User: The target is the nitrogen assimilation regulatory protein from Pirellulaceae.

Target sequence: MPVNKQAHVVIVEDDPDVRDSLCAIITALGHQCVAFESAEKTLCYQELADCDCLLVDFNLPGMSGTDFLQEVQQFSDPPPACLYTGRVDPRIHDAAAGLQNTLVLEKGNDSNSIANYLQQLLDQSH

Starting binder: SLLEEAEEELEESDEVIEEMEQEENPKPGAKRVLEALRRQAAKMRELLAELESLPPEEREERKDVRASLAKRVDFVRLIIAYLRQ

Here is the predicted structure of the unmutated complex.
């Protein structure tokens, strides 16, 4: 396997148990995971613009996942992103339509795993 | 319903935990993922118990608890799918 399949994934998720669970899956898939509890803290991360993809909770307190991605879109080479939600929320599709290079992971009763979505994002960035 | 989905995923998580505990050659990182599954399942049980202690009409009003439960159901499904591959 080529070494360049190991990715730097940044997560924005306010729930500490969900944050840990996502990081556990991502590291089990062989990727580097850095996670933040808020959009504000993530914007202060020095390597944010250099990450390979973003996983962002749609429903963040404070700065929303959508507002965060709007800030990220101002980078010269913004990383691809996934907005995810634990519930069906029709607002997420409207929010994602205004963002470039952003995929939506809705309510998960799909056989697709987060691994499949991560691979899809990484394929688009590479 | 959400509560029924959560109960189903908790049953499935118990089966997966038992299967993985019997695995002699686990995938790299499976131990950390299994620990995350246990923590998620434990939290889901707490949230279910909280909702079930309320009259049905009050359960729909606890949007914060219901949102947290729904998110965890989704992530438990993802963890189980990963572990069974």
């Amino acid at each position: 396997m080529p070494v360049n399949k190991q990715a730097h994934v940044v997560i924005v998720e306010d729930d500490p148990d969900v944050r840990d669970s996502l990081c556990a899956i991502i590291t089990a898939l062989g990727h580097q995971c850095v996670a933040f509890e808020s959009a504000e803290k993530t914007l202060c991360y020095q390597e944010l613009a250099d990450c390979d993809c973003l996983l962002v909770d749609f429903n963040l307190p404070g700065m929303s996942g959508t507002d965060f991605l709007q800030e990220v879109q101002q980078f010269s080479d913004p990383p691809p992103a996934c907005l995810y939600t634990g519930r069906v929320d029709p607002r997420i599709h409207d929010a994602a339509a205004g963002l470039q290079n952003t995929l939506v992971l809705e309510k998960g009763n799909d056989s697709n795993s987060i691994a499949n979505y991560l691979q899809q994002l990484l394929d688009q960035s590479h | 319903s959400l509560l029924e989905e959560a109960e189903e995923e908790l049953e499935e998580s118990d089966e997966v935990i038992e299967e993985m505990e019997q695995e002699e050659n686990p995938k790299p990182g499976a131990k950390r993922v299994l620990e995350a599954l246990r923590r998620q399942a434990a939290k889901m049980r707490e949230l279910l118990a909280e909702l079930e202690s309320l009259p049905p009409e009050e359960r729909e009003e606890r949007k914060d608890v219901r949102a947290s439960l729904a998110k965890r159901v989704d992530f438990v499904r993802l963890i189980i799918a990963y572990l069974r591959q």

All structures here are models, and the binding outcomes are predicted from them, not measured.

Does the R77G variant bind better or worse than the starting binder?

Expert: Neither; predicted binding is about the same. Binder Arg77 has no stable target contact to lose, and glycine only grazes target Lys107. Some contacts shift elsewhere, but the starting binder remains the parent sequence.

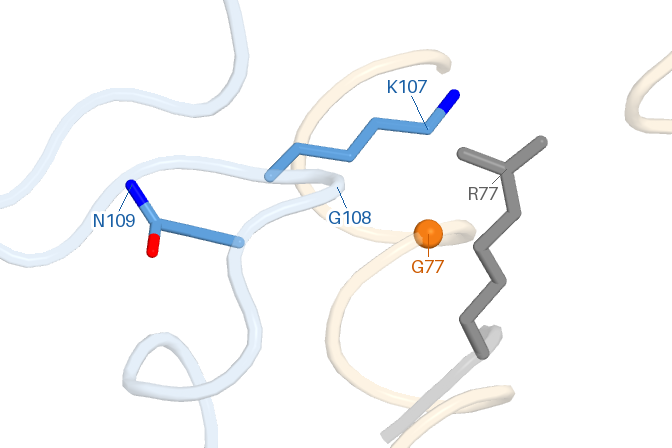
R77G near target Lys107, Gly108 and Asn109, with the old side chain gray, the new residue orange and the target blue. The close-ups each come from a single predicted structure, whose polar contacts are dashed; some don't hold up in repeat predictions, and the text doesn't count them.

User: What would you expect R32D, A67Q and L78Y together to do to binding?

Expert: They are predicted to weaken it greatly. Binder Arg32 forms a salt bridge with target Asp20, Ala67 brushes target Arg87, and Leu78 rests against target Ser113 and Ile114. The variant has no reliable placement. Aspartate may repel Asp20, or tyrosine may crowd its site, but the effects cannot be separated.

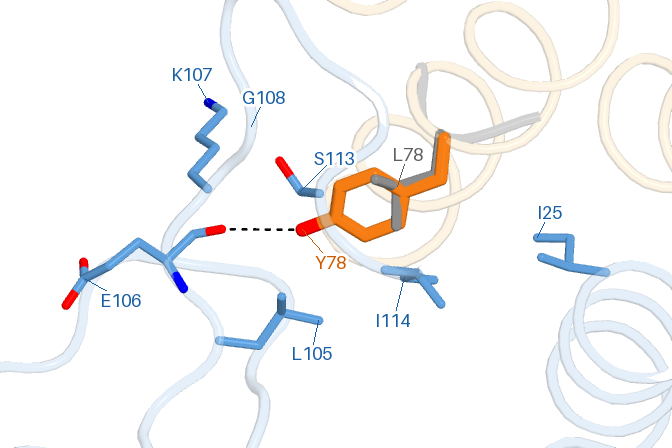
L78Y among target residues including Ile25, Ser113 and Ile114.

User: Does Q40Y gain or lose affinity?

Expert: It loses predicted affinity. Binder Gln40 hydrogen-bonds to the target at Ser21 and the backbone of Asp17. With tyrosine the binding arrangement is uncertain, perhaps because its large ring fits this polar spot poorly.

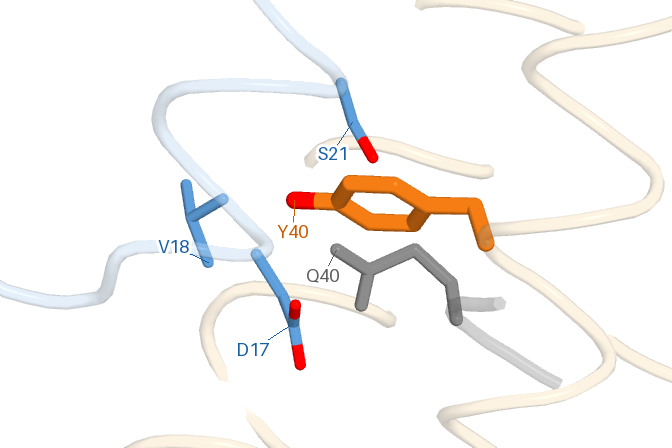
Q40Y beside target Asp17, Val18 and Ser21.

User: Is R39K a gain or a loss for binding?

Expert: Seemingly a wash in the predictions, so the swap is not kept. Binder Arg39 forms a salt bridge with target Asp20, which lysine only just reaches. Retaining the positive charge may be enough here.

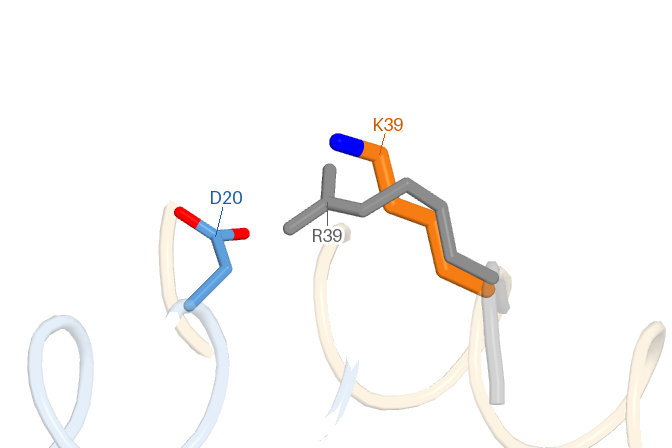
R39K beside target Asp20.

User: Does a variant with A36R, D74Q and R77Q bind better or worse than the parent sequence?

Expert: Worse; predicted binding drops. Binder Ala36 sits against target Ser21 and Asp74 against target Gly86 and Lys107, while Arg77 has no regular partner. The variant's contacts are uncertain. Arginine might be too bulky in alanine's place, though this step does not isolate that swap.

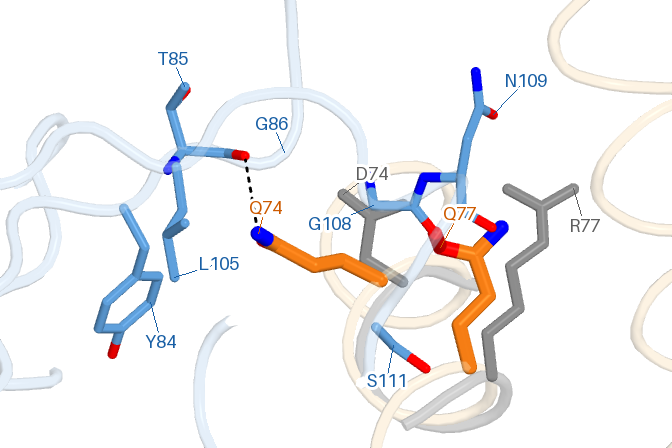
D74Q and R77Q near target residues including Tyr84, Gly86 and Asn109.

User: What would you expect from R32Y?

Expert: Weaker binding is predicted. Binder Arg32 pairs with target Asp20 and leans on target Ala24, whereas the variant finds no clear binding position. Tyrosine cannot form that salt bridge, a plausible cause.

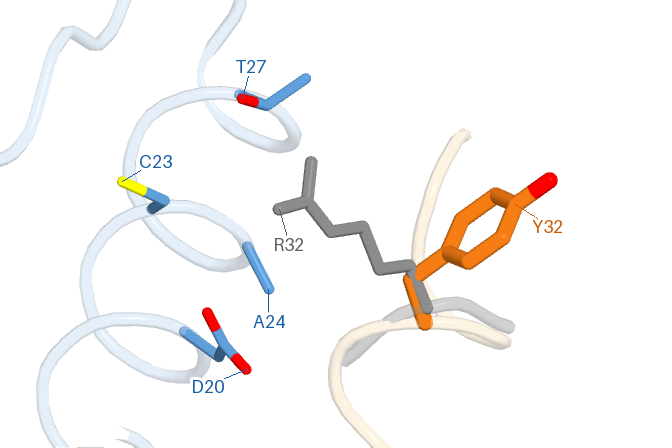
R32Y beside target Asp20, Cys23, Ala24 and Thr27.

User: Tell me whether Q40K gains or loses affinity.

Expert: It loses a great deal of predicted affinity. Lysine might seem a natural partner for target Asp17, yet no dependable complex emerges. Unlike glutamine, its side chain cannot accept a hydrogen bond, which may matter beside target Ser21.

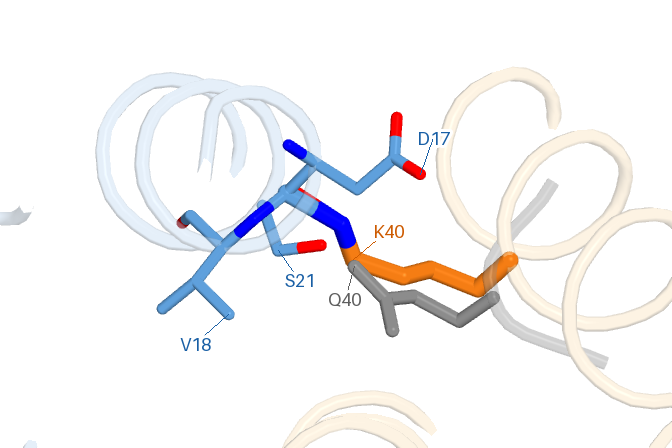
Q40K beside target Asp17, Val18 and Ser21.

User: Is R32P a gain or a loss, in your view?

Expert: A predicted loss. The binder gives up the arginine that pairs with target Asp20, and its placement becomes doubtful. Proline may also disturb the binder's second helix.

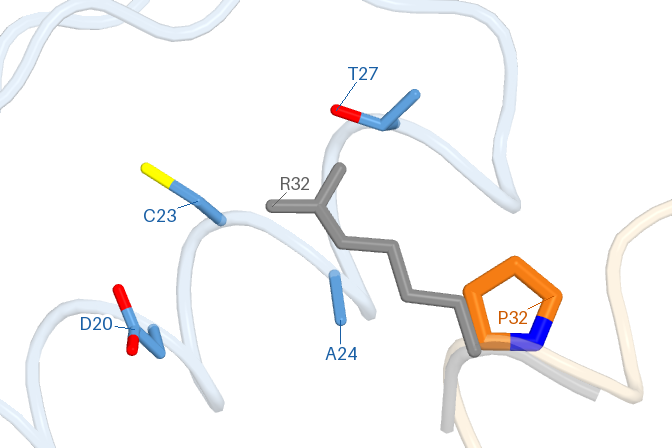
R32P beside target Asp20, Cys23, Ala24 and Thr27.

User: I'm deciding whether to order I79N. Does it bind better or worse?

Expert: Better; predicted binding improves, and this becomes the parent sequence. Ile79, on the binder's fourth helix, lies against target Ile25. Asparagine keeps that contact and adds a hydrogen bond to target Ser21, which may explain the gain. Elsewhere, binder Asp74 gains a salt bridge with target Lys107, while binder Gln40 and Tyr82 lose hydrogen bonds to the target backbone.

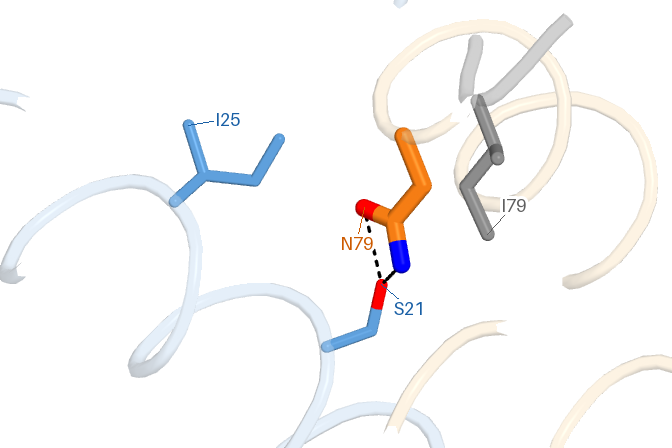
I79N beside target Ser21 and Ile25.

User: What should A36Q, A67K and L78V do to binding?

Expert: They are expected to weaken it sharply. Binder Gln36 keeps alanine's contacts with target Asp20 and Ser21, but Lys67 loses the contact with target Arg87. The shorter Val78 still meets target Ile25 but no longer reaches Leu118. Looser packing may be responsible, though no single swap can be blamed.

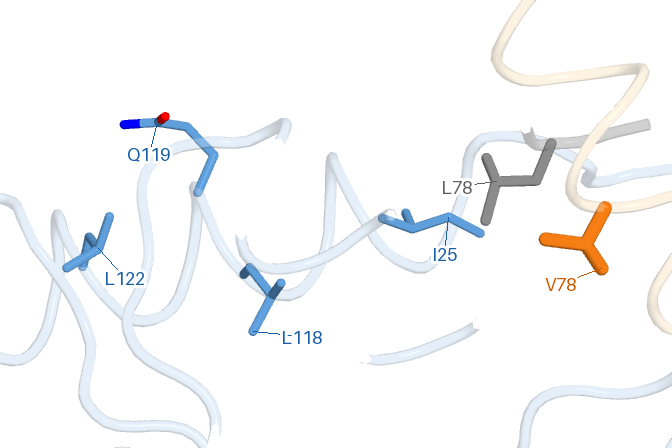
L78V near target Ile25, Leu118, Gln119 and Leu122.

User: Does K71I gain or lose affinity?

Expert: It loses affinity in the model. Binder Lys71 forms salt bridges with target Glu13 and Asp57. Isoleucine stays against target Gly86 and adds Tyr84, but that nonpolar contact apparently cannot replace charge pairing at this acidic site.

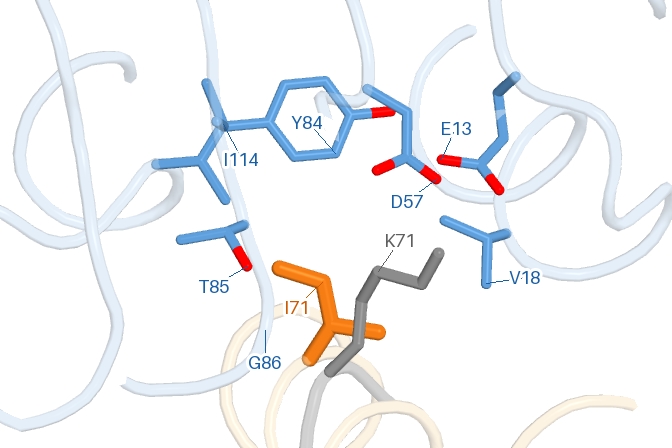
K71I among target residues including Glu13, Asp57, Tyr84 and Gly86.

User: Would Y82M be a gain or a loss?

Expert: A large predicted loss. Binder Tyr82 covers target Ile25, Ala28 and Leu122; methionine trades Leu122 for Leu29. The salt bridge from binder Asp74 to target Lys107 also disappears. A broad, rigid ring may suit this hydrophobic patch better than a flexible chain.

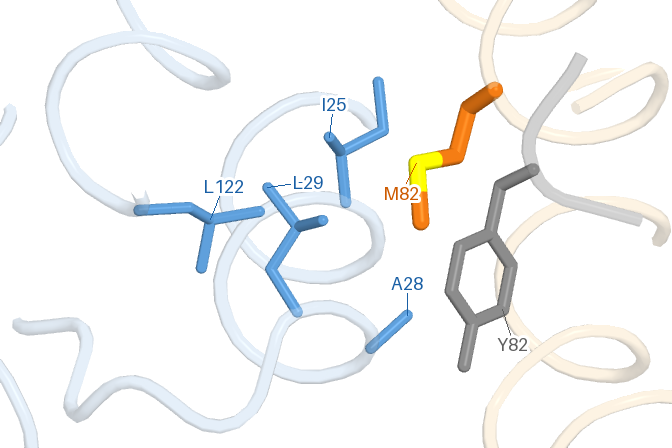
Y82M near target Ile25, Ala28, Leu29 and Leu122.

User: Does V33F bind better or worse than the parent sequence?

Expert: Far worse; predicted binding drops steeply. Binder Val33 nestles against target Ala24 and Ile25. The variant cannot be placed with any certainty, possibly because the ring has no room between the helices.

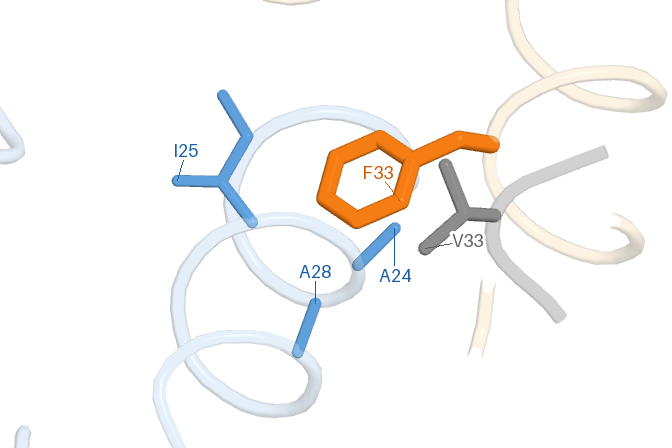
V33F beside target Ala24, Ile25 and Ala28.

User: What would you expect D74M to do, if anything?

Expert: It is predicted to strengthen binding, and it joins I79N in the parent sequence. Binder Asp74's salt bridge with target Lys107 gives way to faint contacts with target Thr85, Glu106, Lys107 and Ile114. Binder Ala70 now meets target Gly86, and Leu78 shifts from target Leu118 to Ile114. This repacking may help, but the contacts do not clearly explain the gain.

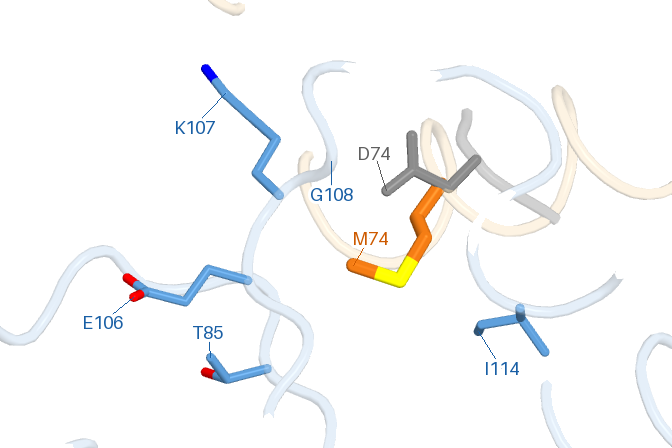
D74M near target residues including Thr85, Glu106, Lys107 and Ile114.

User: Tell me whether R32I gains or loses affinity.

Expert: It loses predicted affinity by a wide margin. Isoleucine still touches target Ala24, but the salt bridge to target Asp20 is gone, and binder Ala36 parts from target Ser21. Every variant lacking binder Arg32 fares worse, suggesting that its charge matters.

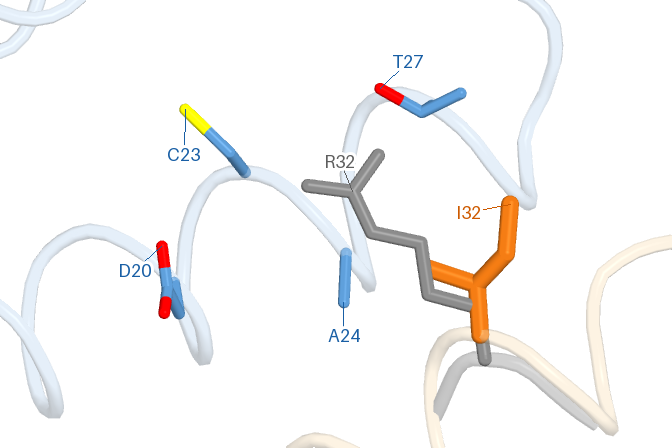
R32I beside target Asp20, Cys23, Ala24 and Thr27.

User: Are Q40H, K63T and V73I together a gain or a loss?

Expert: A predicted gain, and all are kept. In the parent sequence, Gln40 only rests against target Asp17 and Ser21; histidine contacts target Val18 and hydrogen-bonds to Ser21. Binder Lys63 and Val73 have no lasting target contacts, whereas Thr63 skims target Arg87 and Ile73 lies against target Lys107. The hydrogen bond and added packing may both help, but this step cannot divide the credit.

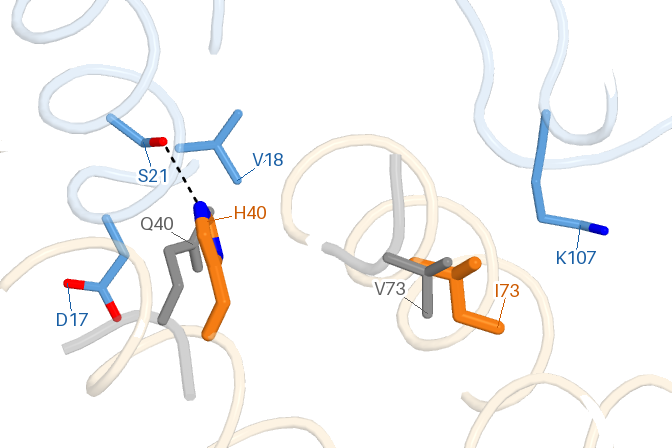
Q40H and V73I with target Asp17, Val18, Ser21 and Lys107.

User: Which design is best overall?

Expert: The one carrying Q40H, K63T, V73I, D74M and I79N. It is predicted to bind far better than the starting binder, with a confidently modeled interface.

Final sequence: SLLEEAEEELEESDEVIEEMEQEENPKPGAKRVLEALRRHAAKMRELLAELESLPPEEREERTDVRASLAKRIMFVRLNIAYLRQ

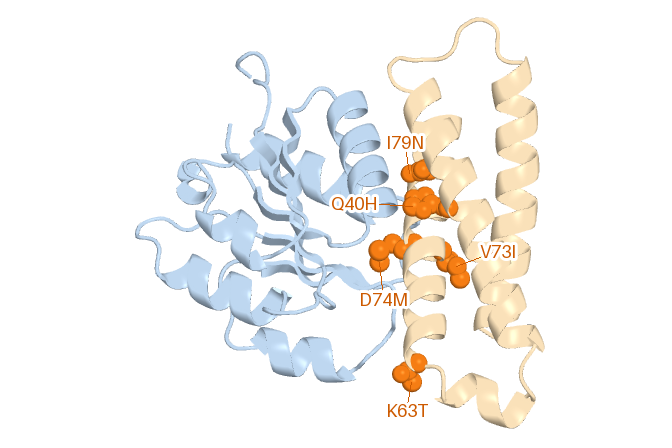
The final complex, with the target pale blue, the binder pale orange and side chains that differ from the start as orange spheres.

User: What does this target want from a binder?

Expert: The predictions favor positive charges on the binder's second and fourth helices, facing the target's acids. The clearest cases are Arg32 at target Asp20 and Lys71 at target Glu13 and Asp57. Binder Arg39 and Arg72 add salt bridges, and position 39 tolerates lysine.

They also favor well-sized hydrophobic groups: compact Val33 against target Ala24 and Ile25, Leu78 against target Ile25 and Ile114, and aromatic Tyr82 over target Ile25, Ala28 and Leu29. Binder Phe75, never varied, contacts target Val18, Leu22, Tyr84 and Ile114.

Around target Ser21, the favored design has small Ala36 and the hydrogen-bonding Asn79 and His40. Near target Lys107, it has nonpolar Met74 and Ile73. Support for His40 and Ile73 comes only from a combined step.

In the binder, the predictions argue against removing the charge at 32 or 71, putting tyrosine or lysine at 40, enlarging 33 to phenylalanine, or trading the ring at 82 for methionine.